The antibody Fv covered a largely helical face of a bacterial DUF218 domain-containing protein. The heavy chain lay over a mostly nonpolar patch bordered by charged side chains, and the light chain met a more polar surface beside it. All structures and outcomes here are model predictions, untested by experiment.

Target sequence: MVVAVILGKRLNDDGSFSEILQRRMSLALQLYKQEKPDYIIVSGGIANPKAGVAEGQKMYDFLVENGVPEKKLIKETESMTTKENAKYTIPMAISLQTNRLILCTSKEHMNRFYLNPYKLFLKAKKKFGGNFELVKYSD

Starting design: VH: QVQLVQSGAEVKKPGASVKVSCKASGYNFLFNRIHWVRQAPGQGLEWMGYILPELDEAKYNEKFKGKATMTSDTSASTAYMELSSLRSDDTAVYYCARSSIVDPSMDYWGQGTTVTVSS VL: DIVMTQSPSTLSASVGDRVTITCKASQSVSKDLAWYQQKPGKAPKLLISDAKYLQSGVPSRFSGSGSGTEFTLTISSLQPDDFATYFCQQYSGPVLTFGQGTKLEIK

In silico complex, binder last:
């Protein structure tokens, strides 16, 4: 079981994607074609109250519109932080019996010194007893 | 086969508390949610919250914060809901129900526990 | 909270009839909608998830459709076992909410 997790970014006030989130969504389409995951988890909540919609919902809509089958998509819409992305999606990956989890985000986020997404996901994997390979995927 | 078996009916006086149990079998208790749903007599269904045993965390409908406390015992594969400071309008059937953490629809339900609060 | 409104509240029908129950959401819930059947004195039973996906063991005469704010449950040829109360439920918002129910009665 190969599962990808795509990390969200705060939406513009009108609910549109920021430039960074648009790059992550293009990266997610590339991942779908190249890695052929069994499931893609889109992860992000309502970090912008003015947008009034979860990042995960908008990311889901985008991937469906661009040809990813709905049955391959899982929404995680409670996360407000990268730490919460890990906290809520690692249990999902374990419940799916994942062998390989692909963590997908933009290069700047993946290489961030503080609150690094890979390190936070690795910590959550260890905390919850995940038995899968964690792999980075960025531009 | 998935099964949820709840504790028996309770009759309580106003001001008392009650603890309802929900024993799960036939699936991985740690990585699935147990929801609690109430149904007052002749009324519809109302979601109270859930617990995810793996995280040892409950999420509450704000309406029931301070009224309900949801816990689990992973060694017994059992979820609990305690209702405090009971009032007559807490009289209802209380269901536990399972969902996966990836599909929040409630695919298996307990038989329900009737709680009657009367003076 | 997202308010789910079912119509009709009560429906009288005969065996063999085609029936449709409607569920409206106060805001978009995308496809995040389930349908449940409940008989008197029994727990609800999940019929349909994600608006249209029939649960294992549920008869094919049940079907669901819709997305966003409007959803329907259809029973193509009503059977005696289908007389019950039906609830829709959304799981898009942080608080899960049910419709008020539709009681399907024998005519």
């Amino acid at each position: 079981m190969v599962v990808a997790v795509i990390l969200g970014k705060r939406l513009n006030d009108d609910g549109s994607f920021s430039e960074i989130l648009q790059r992550r969504m293009s990266l997610a389409l590339q991942l779908y074609k190249q890695e052929k995951p069994d499931y893609i988890i889109v992860s992000g909540g309502i970090a912008n109250p003015k947008a009034g919609v979860a990042e995960g919902q908008k990311m889901y809509d985008f991937l469906v519109e661009n040809g990813v089958p709905e049955k391959k998509l899982i929404k995680e819409t409670e996360s407000m932080t990268t730490k919460e992305n890990a906290k809520y999606t690692i249990p999902m990956a374990i419940s799916l019996q994942t062998n390989r989890l692909i963590l997908c985000t933009s290069k700047e986020h993946m290489n961030r010194f503080y609150l690094n997404p890979y390190k936070l996901f690795l910590k959550a994997k260890k905390k919850f007893g995940g038995n899968f390979e964690l792999v980075k995927y960025s531009d | 086969q998935v099964q949820l078996v709840q504790s028996g009916a309770e009759v309580k006086k106003p001001g008392a508390s009650v603890k309802v149990s929900c024993k799960a079998s036939g699936y991985n208790f740690l990585f699935n949610r147990i929801h609690w749903v109430r149904q007052a007599p002749g009324q519809g269904l109302e979601w109270m919250g859930y617990i995810l045993p793996e995280l040892d965390e409950a999420k509450y409908n704000e309406k029931f914060k301070g009224k309900a406390t949801m816990t689990s015992d992973t060694s017994a594969s059992t979820a609990y809901m305690e209702l405090s400071s009971l009032r007559s309008d807490d009289t209802a059937v209380y269901y536990c129900a399972r969902s996966s953490i990836v599909d929040p629809s409630m695919d298996y339900w307990g038989q329900g526990t009737t709680v009657t609060v009367s003076s | 909270d997202i308010v789910m409104t079912q119509s009709p509240s009560t429906l009288s029908a005969s065996v063999g009839d085609r029936v449709t129950i409607t569920c409206k959401a106060s805001q978009s819930v995308s496809k995040d909608l389930a349908w449940y059947q409940q008989k008197p004195g029994k727990a609800p039973k999940l019929l349909i998830s994600d608006a249209k996906y029939l649960q294992s063991g549920v008869p094919s005469r049940f079907s669901g459709s819709g997305s966003g704010t409007e959803f329907t449950l259809t029973i193509s040829s009503l059977q005696p076992d289908d007389f019950a109360t039906y609830f829709c439920q959304q799981y898009s918002g942080p608080v899960l909410t049910f419709g008020q129910g539709t009681k399907l009665e024998i005519k």

Binder residues carry H: for the heavy chain or L: for the light chain, and target residues have no prefix. Numbering is sequential along each chain.

## Mutant 1: H:S105N

H:S105, in CDR-H3, had no steady contact with the target. Replacing it with asparagine gave a large predicted gain. H:N105 found no steady partner either, although H:F31 picked up S95. The effect may have come through loop shape, but the contacts did not explain its size. This mutant became the working design.

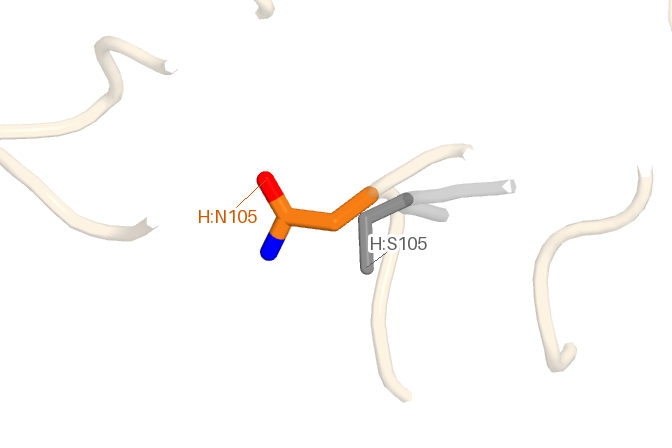
H:S105N, with the old side chain gray and the new one orange; target residues, blue in the close-ups, are too distant to appear here. Each close-up shows one of several predicted models, with close polar atoms joined by dashes; a bond that most other predictions lack is treated as absent in the text.

## Mutant 2: H:F31W

The CDR-H1 residue H:F31 rested against P91, I94 and S95 on a target helix. With tryptophan there, the mutant ranked worse and was dropped. H:W31 kept P91 and I94 but lost S95, suggesting that the larger ring fitted the helix less well.

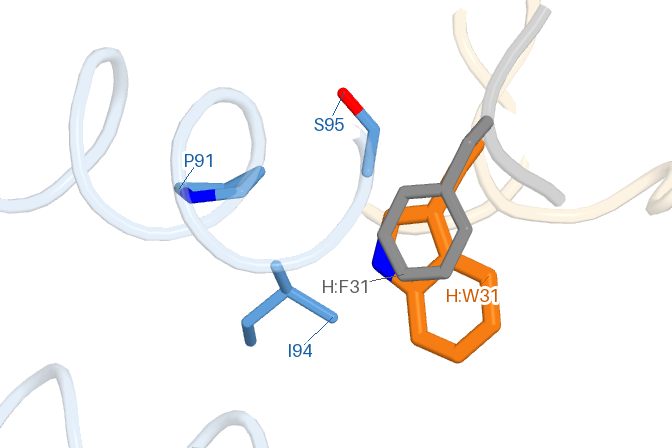
H:F31W beside target P91, I94 and S95.

## Mutant 3: L:S30H + L:D32N

In CDR-L1, L:S30 hydrogen-bonded to Q57 and L:D32 formed a salt bridge with K75. Predicted affinity rose, and both mutations entered the working design. L:H30 packed against Q57, L:N32 hydrogen-bonded to both Q57 and K75, and H:L55 gained contact with K87. Ring packing and an amide linking two polar residues may have outweighed the lost salt bridge, though neither mutation was tried alone.

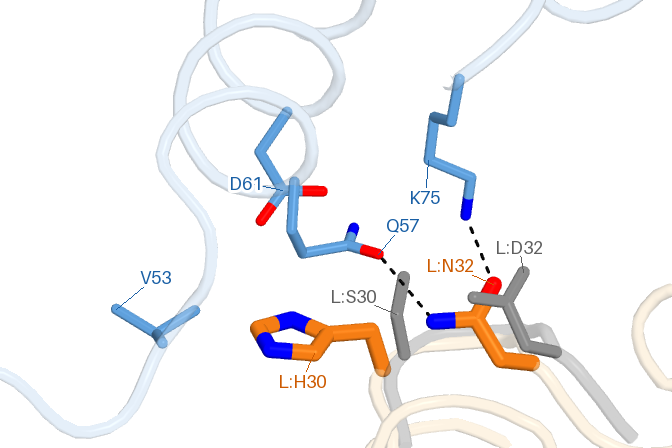
L:S30H + L:D32N with target V53, Q57, D61 and K75.

## Mutant 4: H:L55I

H:L55, in CDR-H2, lay against K87, Y88 and F128. Isoleucine left predicted binding about the same, so leucine stayed. H:I55 kept those partners and added P91. The site apparently accepted either branching pattern in a nonpolar side chain of this size.

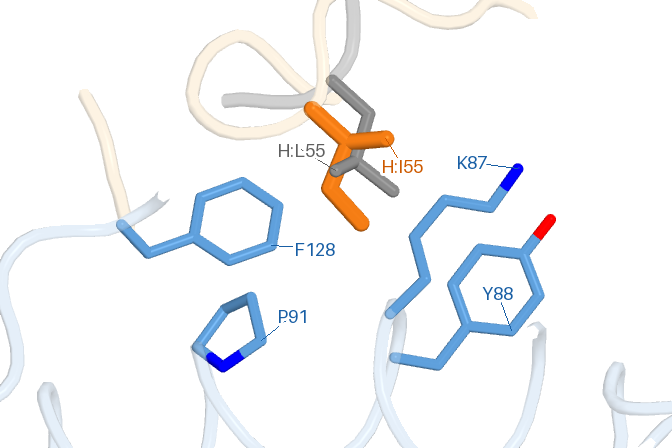
H:L55I among target K87, Y88, P91 and F128.

## Mutant 5: H:F31Y

This mutation added a hydroxyl to the H:F31 ring, which touched P91, I94 and S95. The ranking hardly moved, and phenylalanine was retained. H:Y31 made the same contacts, so the shared six-membered ring probably did the work.

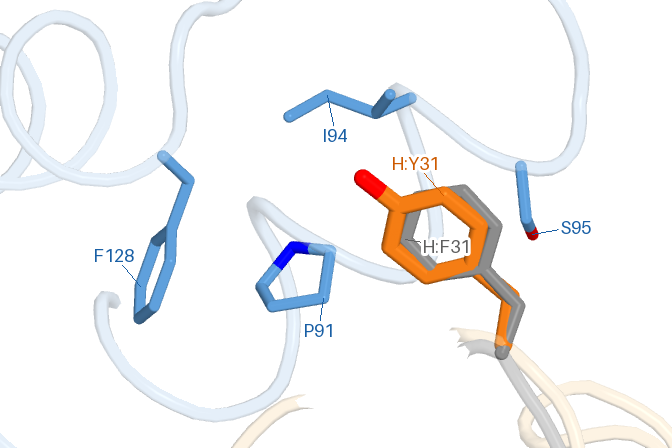
H:F31Y with target P91, I94, S95 and F128.

## Mutant 6: L:H30T

Threonine replaced the L:H30 ring that leaned on Q57. Predicted binding was weaker, and histidine stayed. L:T30 still touched Q57, while neighboring L:K31 lost a salt bridge to E70. A small branched side chain may have covered the glutamine less well than a flat ring, but the contacts did not settle the cause.

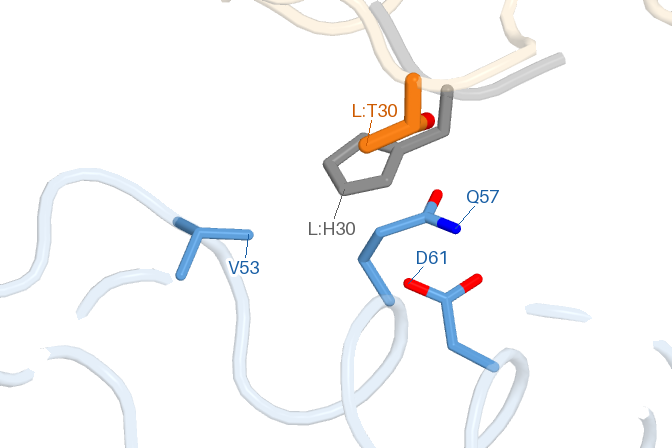
L:H30T near target V53, Q57 and D61.

## Mutant 7: L:H30Y + L:Y53T

L:H30 contacted Q57, while L:Y53 in CDR-L2 hydrogen-bonded to E70 and lay against K71. The pair of mutations ranked far worse and was discarded. L:Y30 reached V53 as well as Q57, but L:T53 had no lasting contact. Threonine was probably too short to span the gap, although the bulkier L:Y30 could also have contributed.

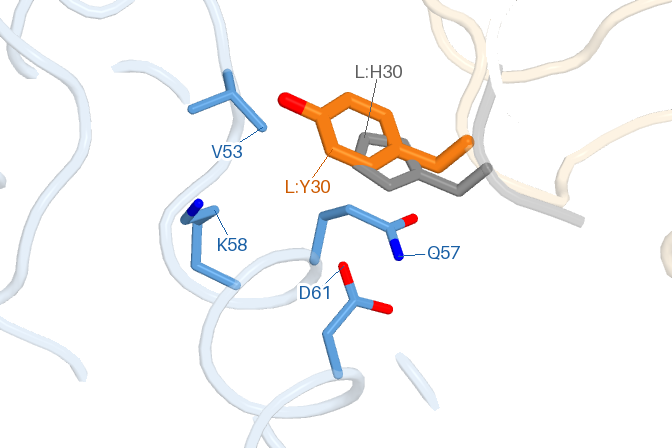
L:H30Y with target V53, Q57, K58 and D61.

## Mutant 8: H:F31M + L:N32S

H:F31 covered P91, I94 and S95, and L:N32 linked Q57 and K75. Changing both brought a large predicted loss, so neither change was kept. H:M31 no longer touched P91, nor did H:E54, and L:S32 bonded only to K75. Poorer helix packing, the missing bond to Q57, or both could have been responsible.

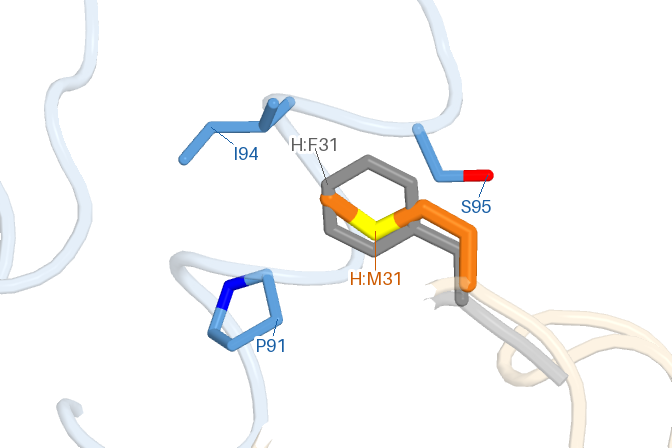
H:F31M beside target P91, I94 and S95.

## Mutant 9: H:K59E + L:Y53L

H:K59 in CDR-H2 formed a salt bridge with E78, and L:Y53 engaged E70 and K71. Predicted affinity fell sharply, leaving the working design unchanged. The mutant could not be placed reliably on the target, so its contacts were unknown. On chemical grounds, glutamate could repel E78, and a leucine side chain could not hydrogen-bond to E70.

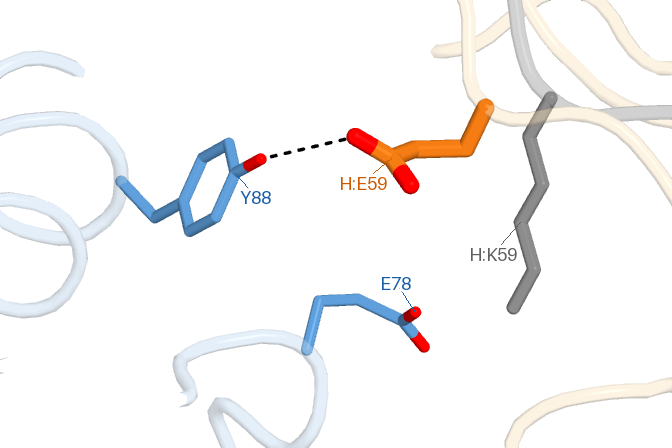
H:K59E with target E78 and Y88.

## Mutant 10: H:L55E + H:V102M

H:L55 touched K87, Y88 and F128, while H:V102 in CDR-H3 sat against I74, M92 and L96. Predicted binding was far weaker, and the pair was set aside. No trustworthy model of the complex emerged. A charge beside aromatic rings could have been costly, as could a longer side chain in the nonpolar cluster, but their effects could not be separated.

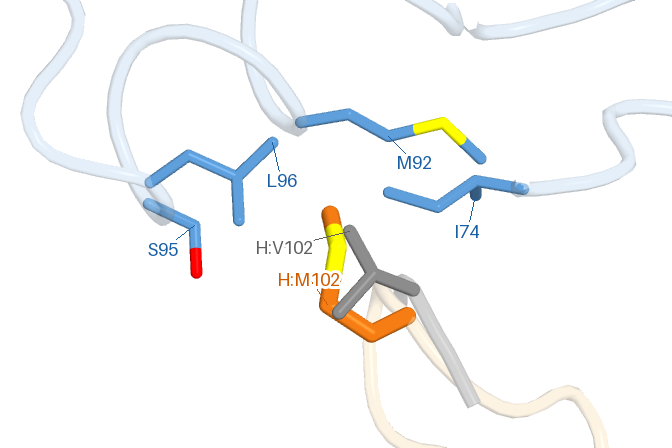
H:V102M among target I74, M92, S95 and L96.

## Mutant 11: H:K59N

Here H:K59, the salt-bridge partner of E78, was changed alone. The result was a predicted loss, and lysine stayed. H:N59 only grazed E78. The length and positive charge of lysine likely both mattered, consistent with the mutant that carried glutamate here.

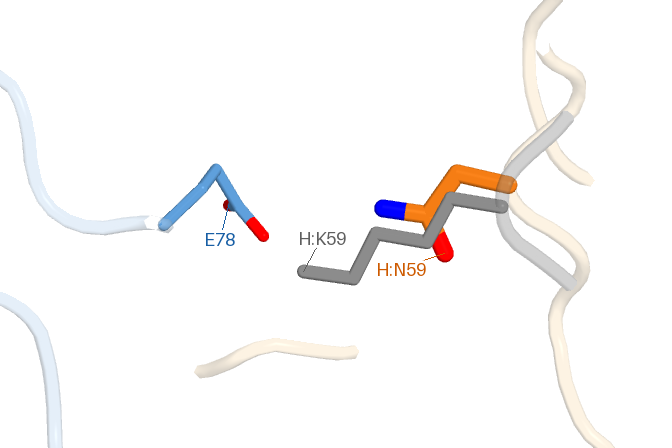
H:K59N opposite target E78.

## Mutant 12: H:I101V

H:I101, in CDR-H3, packed against P91 and M92. Predicted affinity fell when it was shortened to valine, so isoleucine was retained. H:V101 held M92 but lost P91, suggesting that the extra carbon was needed to reach both.

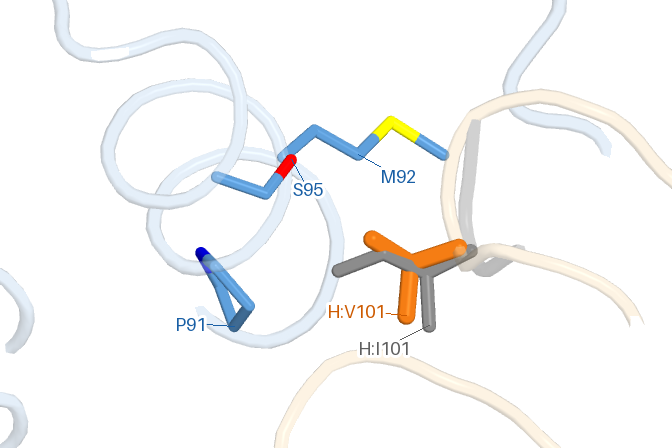
H:I101V with target P91, M92 and S95.

## Mutant 13: H:E54I

The charged CDR-H2 residue H:E54 lay against P91 and F128. The isoleucine mutant ranked better and became the working design. H:I54 touched the same two residues. Both are nonpolar, so a hydrocarbon side chain probably covered them without the cost of stripping water from a carboxylate.

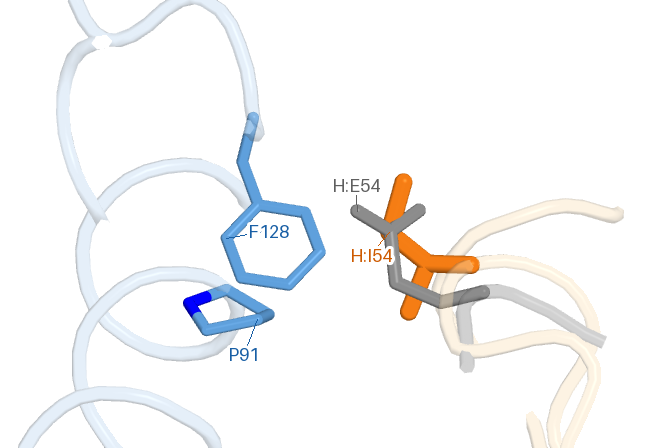
H:E54I beside target P91 and F128.

## Mutant 14: L:K31N

In the working design, L:K31 of CDR-L1 formed a salt bridge with E70. Asparagine ranked about level and was not carried forward. L:N31 hydrogen-bonded to Y60 and K75 instead, and L:Y53 gained packing against K71. These contacts may have offset the missing charge pair, or that pair may have contributed little.

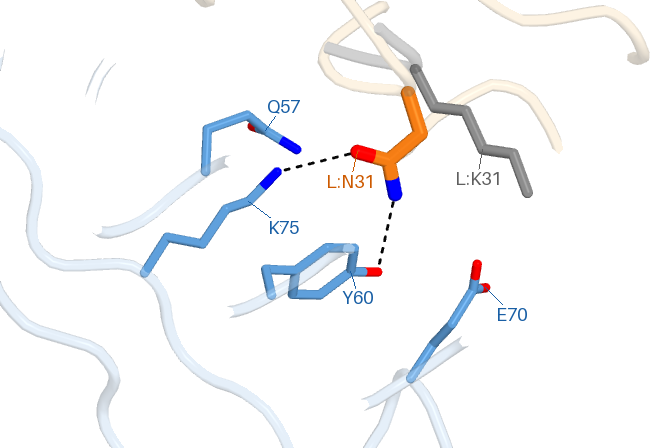
L:K31N with target Q57, Y60, E70 and K75.

## Mutant 15: H:V102I

This mutation added one carbon to H:V102, which nestled against I74, M92 and L96. Predicted affinity was essentially unchanged, and valine stayed. H:I102 kept the same partners, so the cluster seemed to tolerate the extra bulk without rewarding it. Elsewhere, the salt bridge from L:K31 to E70 disappeared.

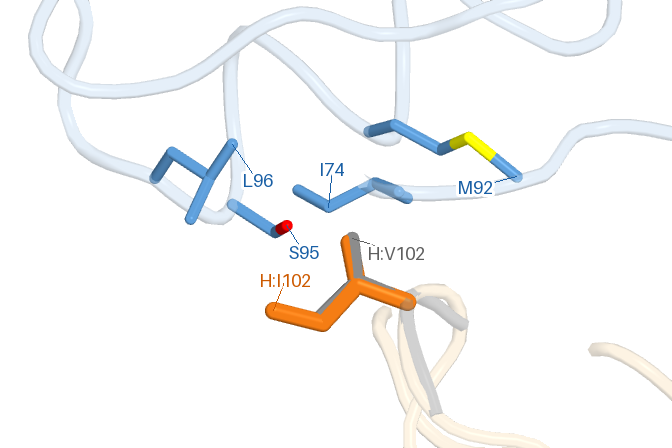
H:V102I among target I74, M92, S95 and L96.

## Mutant 16: H:F31I + L:P94E

H:F31 spanned P91, I94 and S95, whereas L:P94 in CDR-L3 only brushed I46. The mutant ranked far worse and was dropped. H:I31 retained only S95, and L:E94 had no stable partner. Loss of the ring's packing was a plausible cause, but removing proline could also have reshaped the light-chain loop.

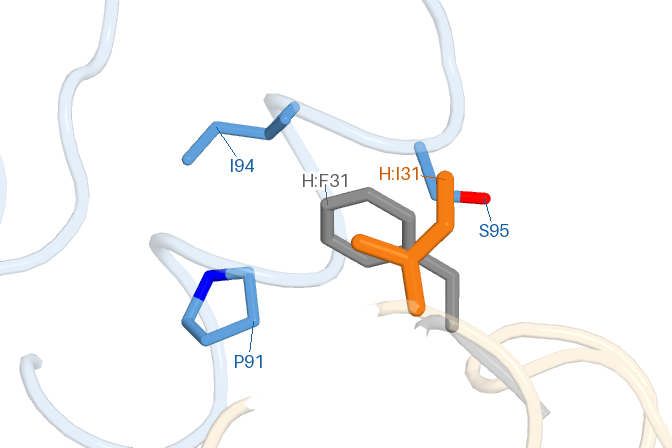
H:F31I beside target P91, I94 and S95.

## Mutant 17: H:E57D

H:E57, in CDR-H2, formed a salt bridge with K87. Aspartate brought no clear predicted gain or loss, and glutamate was kept. The shorter H:D57 scarcely reached K87, while H:Y50 gained a hydrogen bond to E78. Either that bond compensated, or the salt bridge had been worth little.

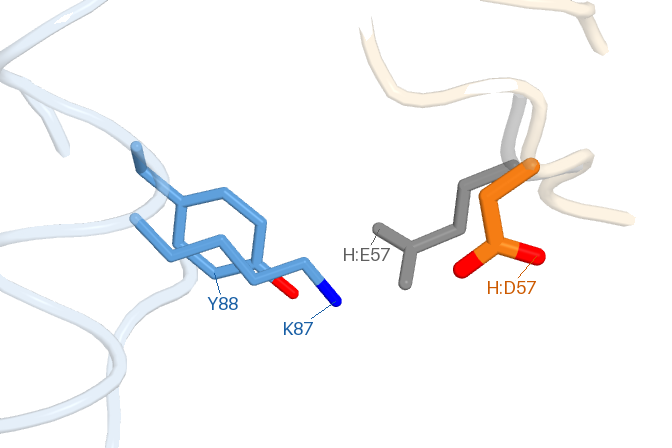
H:E57D near target K87 and Y88.

## The final design

The best design carried H:E54I + H:S105N + L:S30H + L:D32N. It ranked far better than the start, and its interface was predicted with confidence.

Final sequence: VH: QVQLVQSGAEVKKPGASVKVSCKASGYNFLFNRIHWVRQAPGQGLEWMGYILPILDEAKYNEKFKGKATMTSDTSASTAYMELSSLRSDDTAVYYCARSSIVDPNMDYWGQGTTVTVSS VL: DIVMTQSPSTLSASVGDRVTITCKASQSVHKNLAWYQQKPGKAPKLLISDAKYLQSGVPSRFSGSGSGTEFTLTISSLQPDDFATYFCQQYSGPVLTFGQGTKLEIK

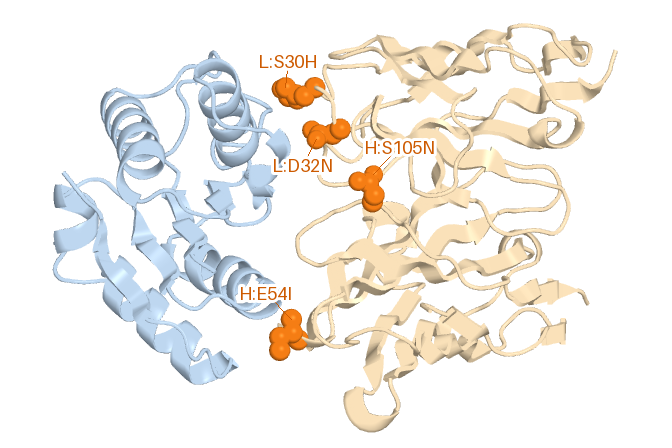
The final complex, with the target pale blue, the binder pale orange and the side chains that differ from the start as orange spheres.

## What the predictions favored

Over the nonpolar patch, the predictions favored hydrophobic side chains of fitting size. These were phenylalanine or tyrosine at H:31 against P91, I94 and S95, isoleucine at H:54 against P91 and F128, and isoleucine at H:101 across P91 and M92. Leucine or isoleucine served at H:55, and valine or isoleucine at H:102.

On the polar surface, they favored lysine at H:59 opposite E78, and histidine at L:30 together with asparagine at L:32 around Q57 and K75. Tyrosine at L:53 appeared worth keeping, though it was only replaced in double mutants. Asparagine was strongly preferred to serine at H:105 despite having no steady target contact, while the salt bridges from L:31 and H:57 were replaceable.

The single changes to avoid were tryptophan at H:31, valine at H:101, threonine at L:30 and asparagine at H:59. The double mutants also argued, less directly, against a nonaromatic residue at H:31 and a negative charge at H:55 or H:59.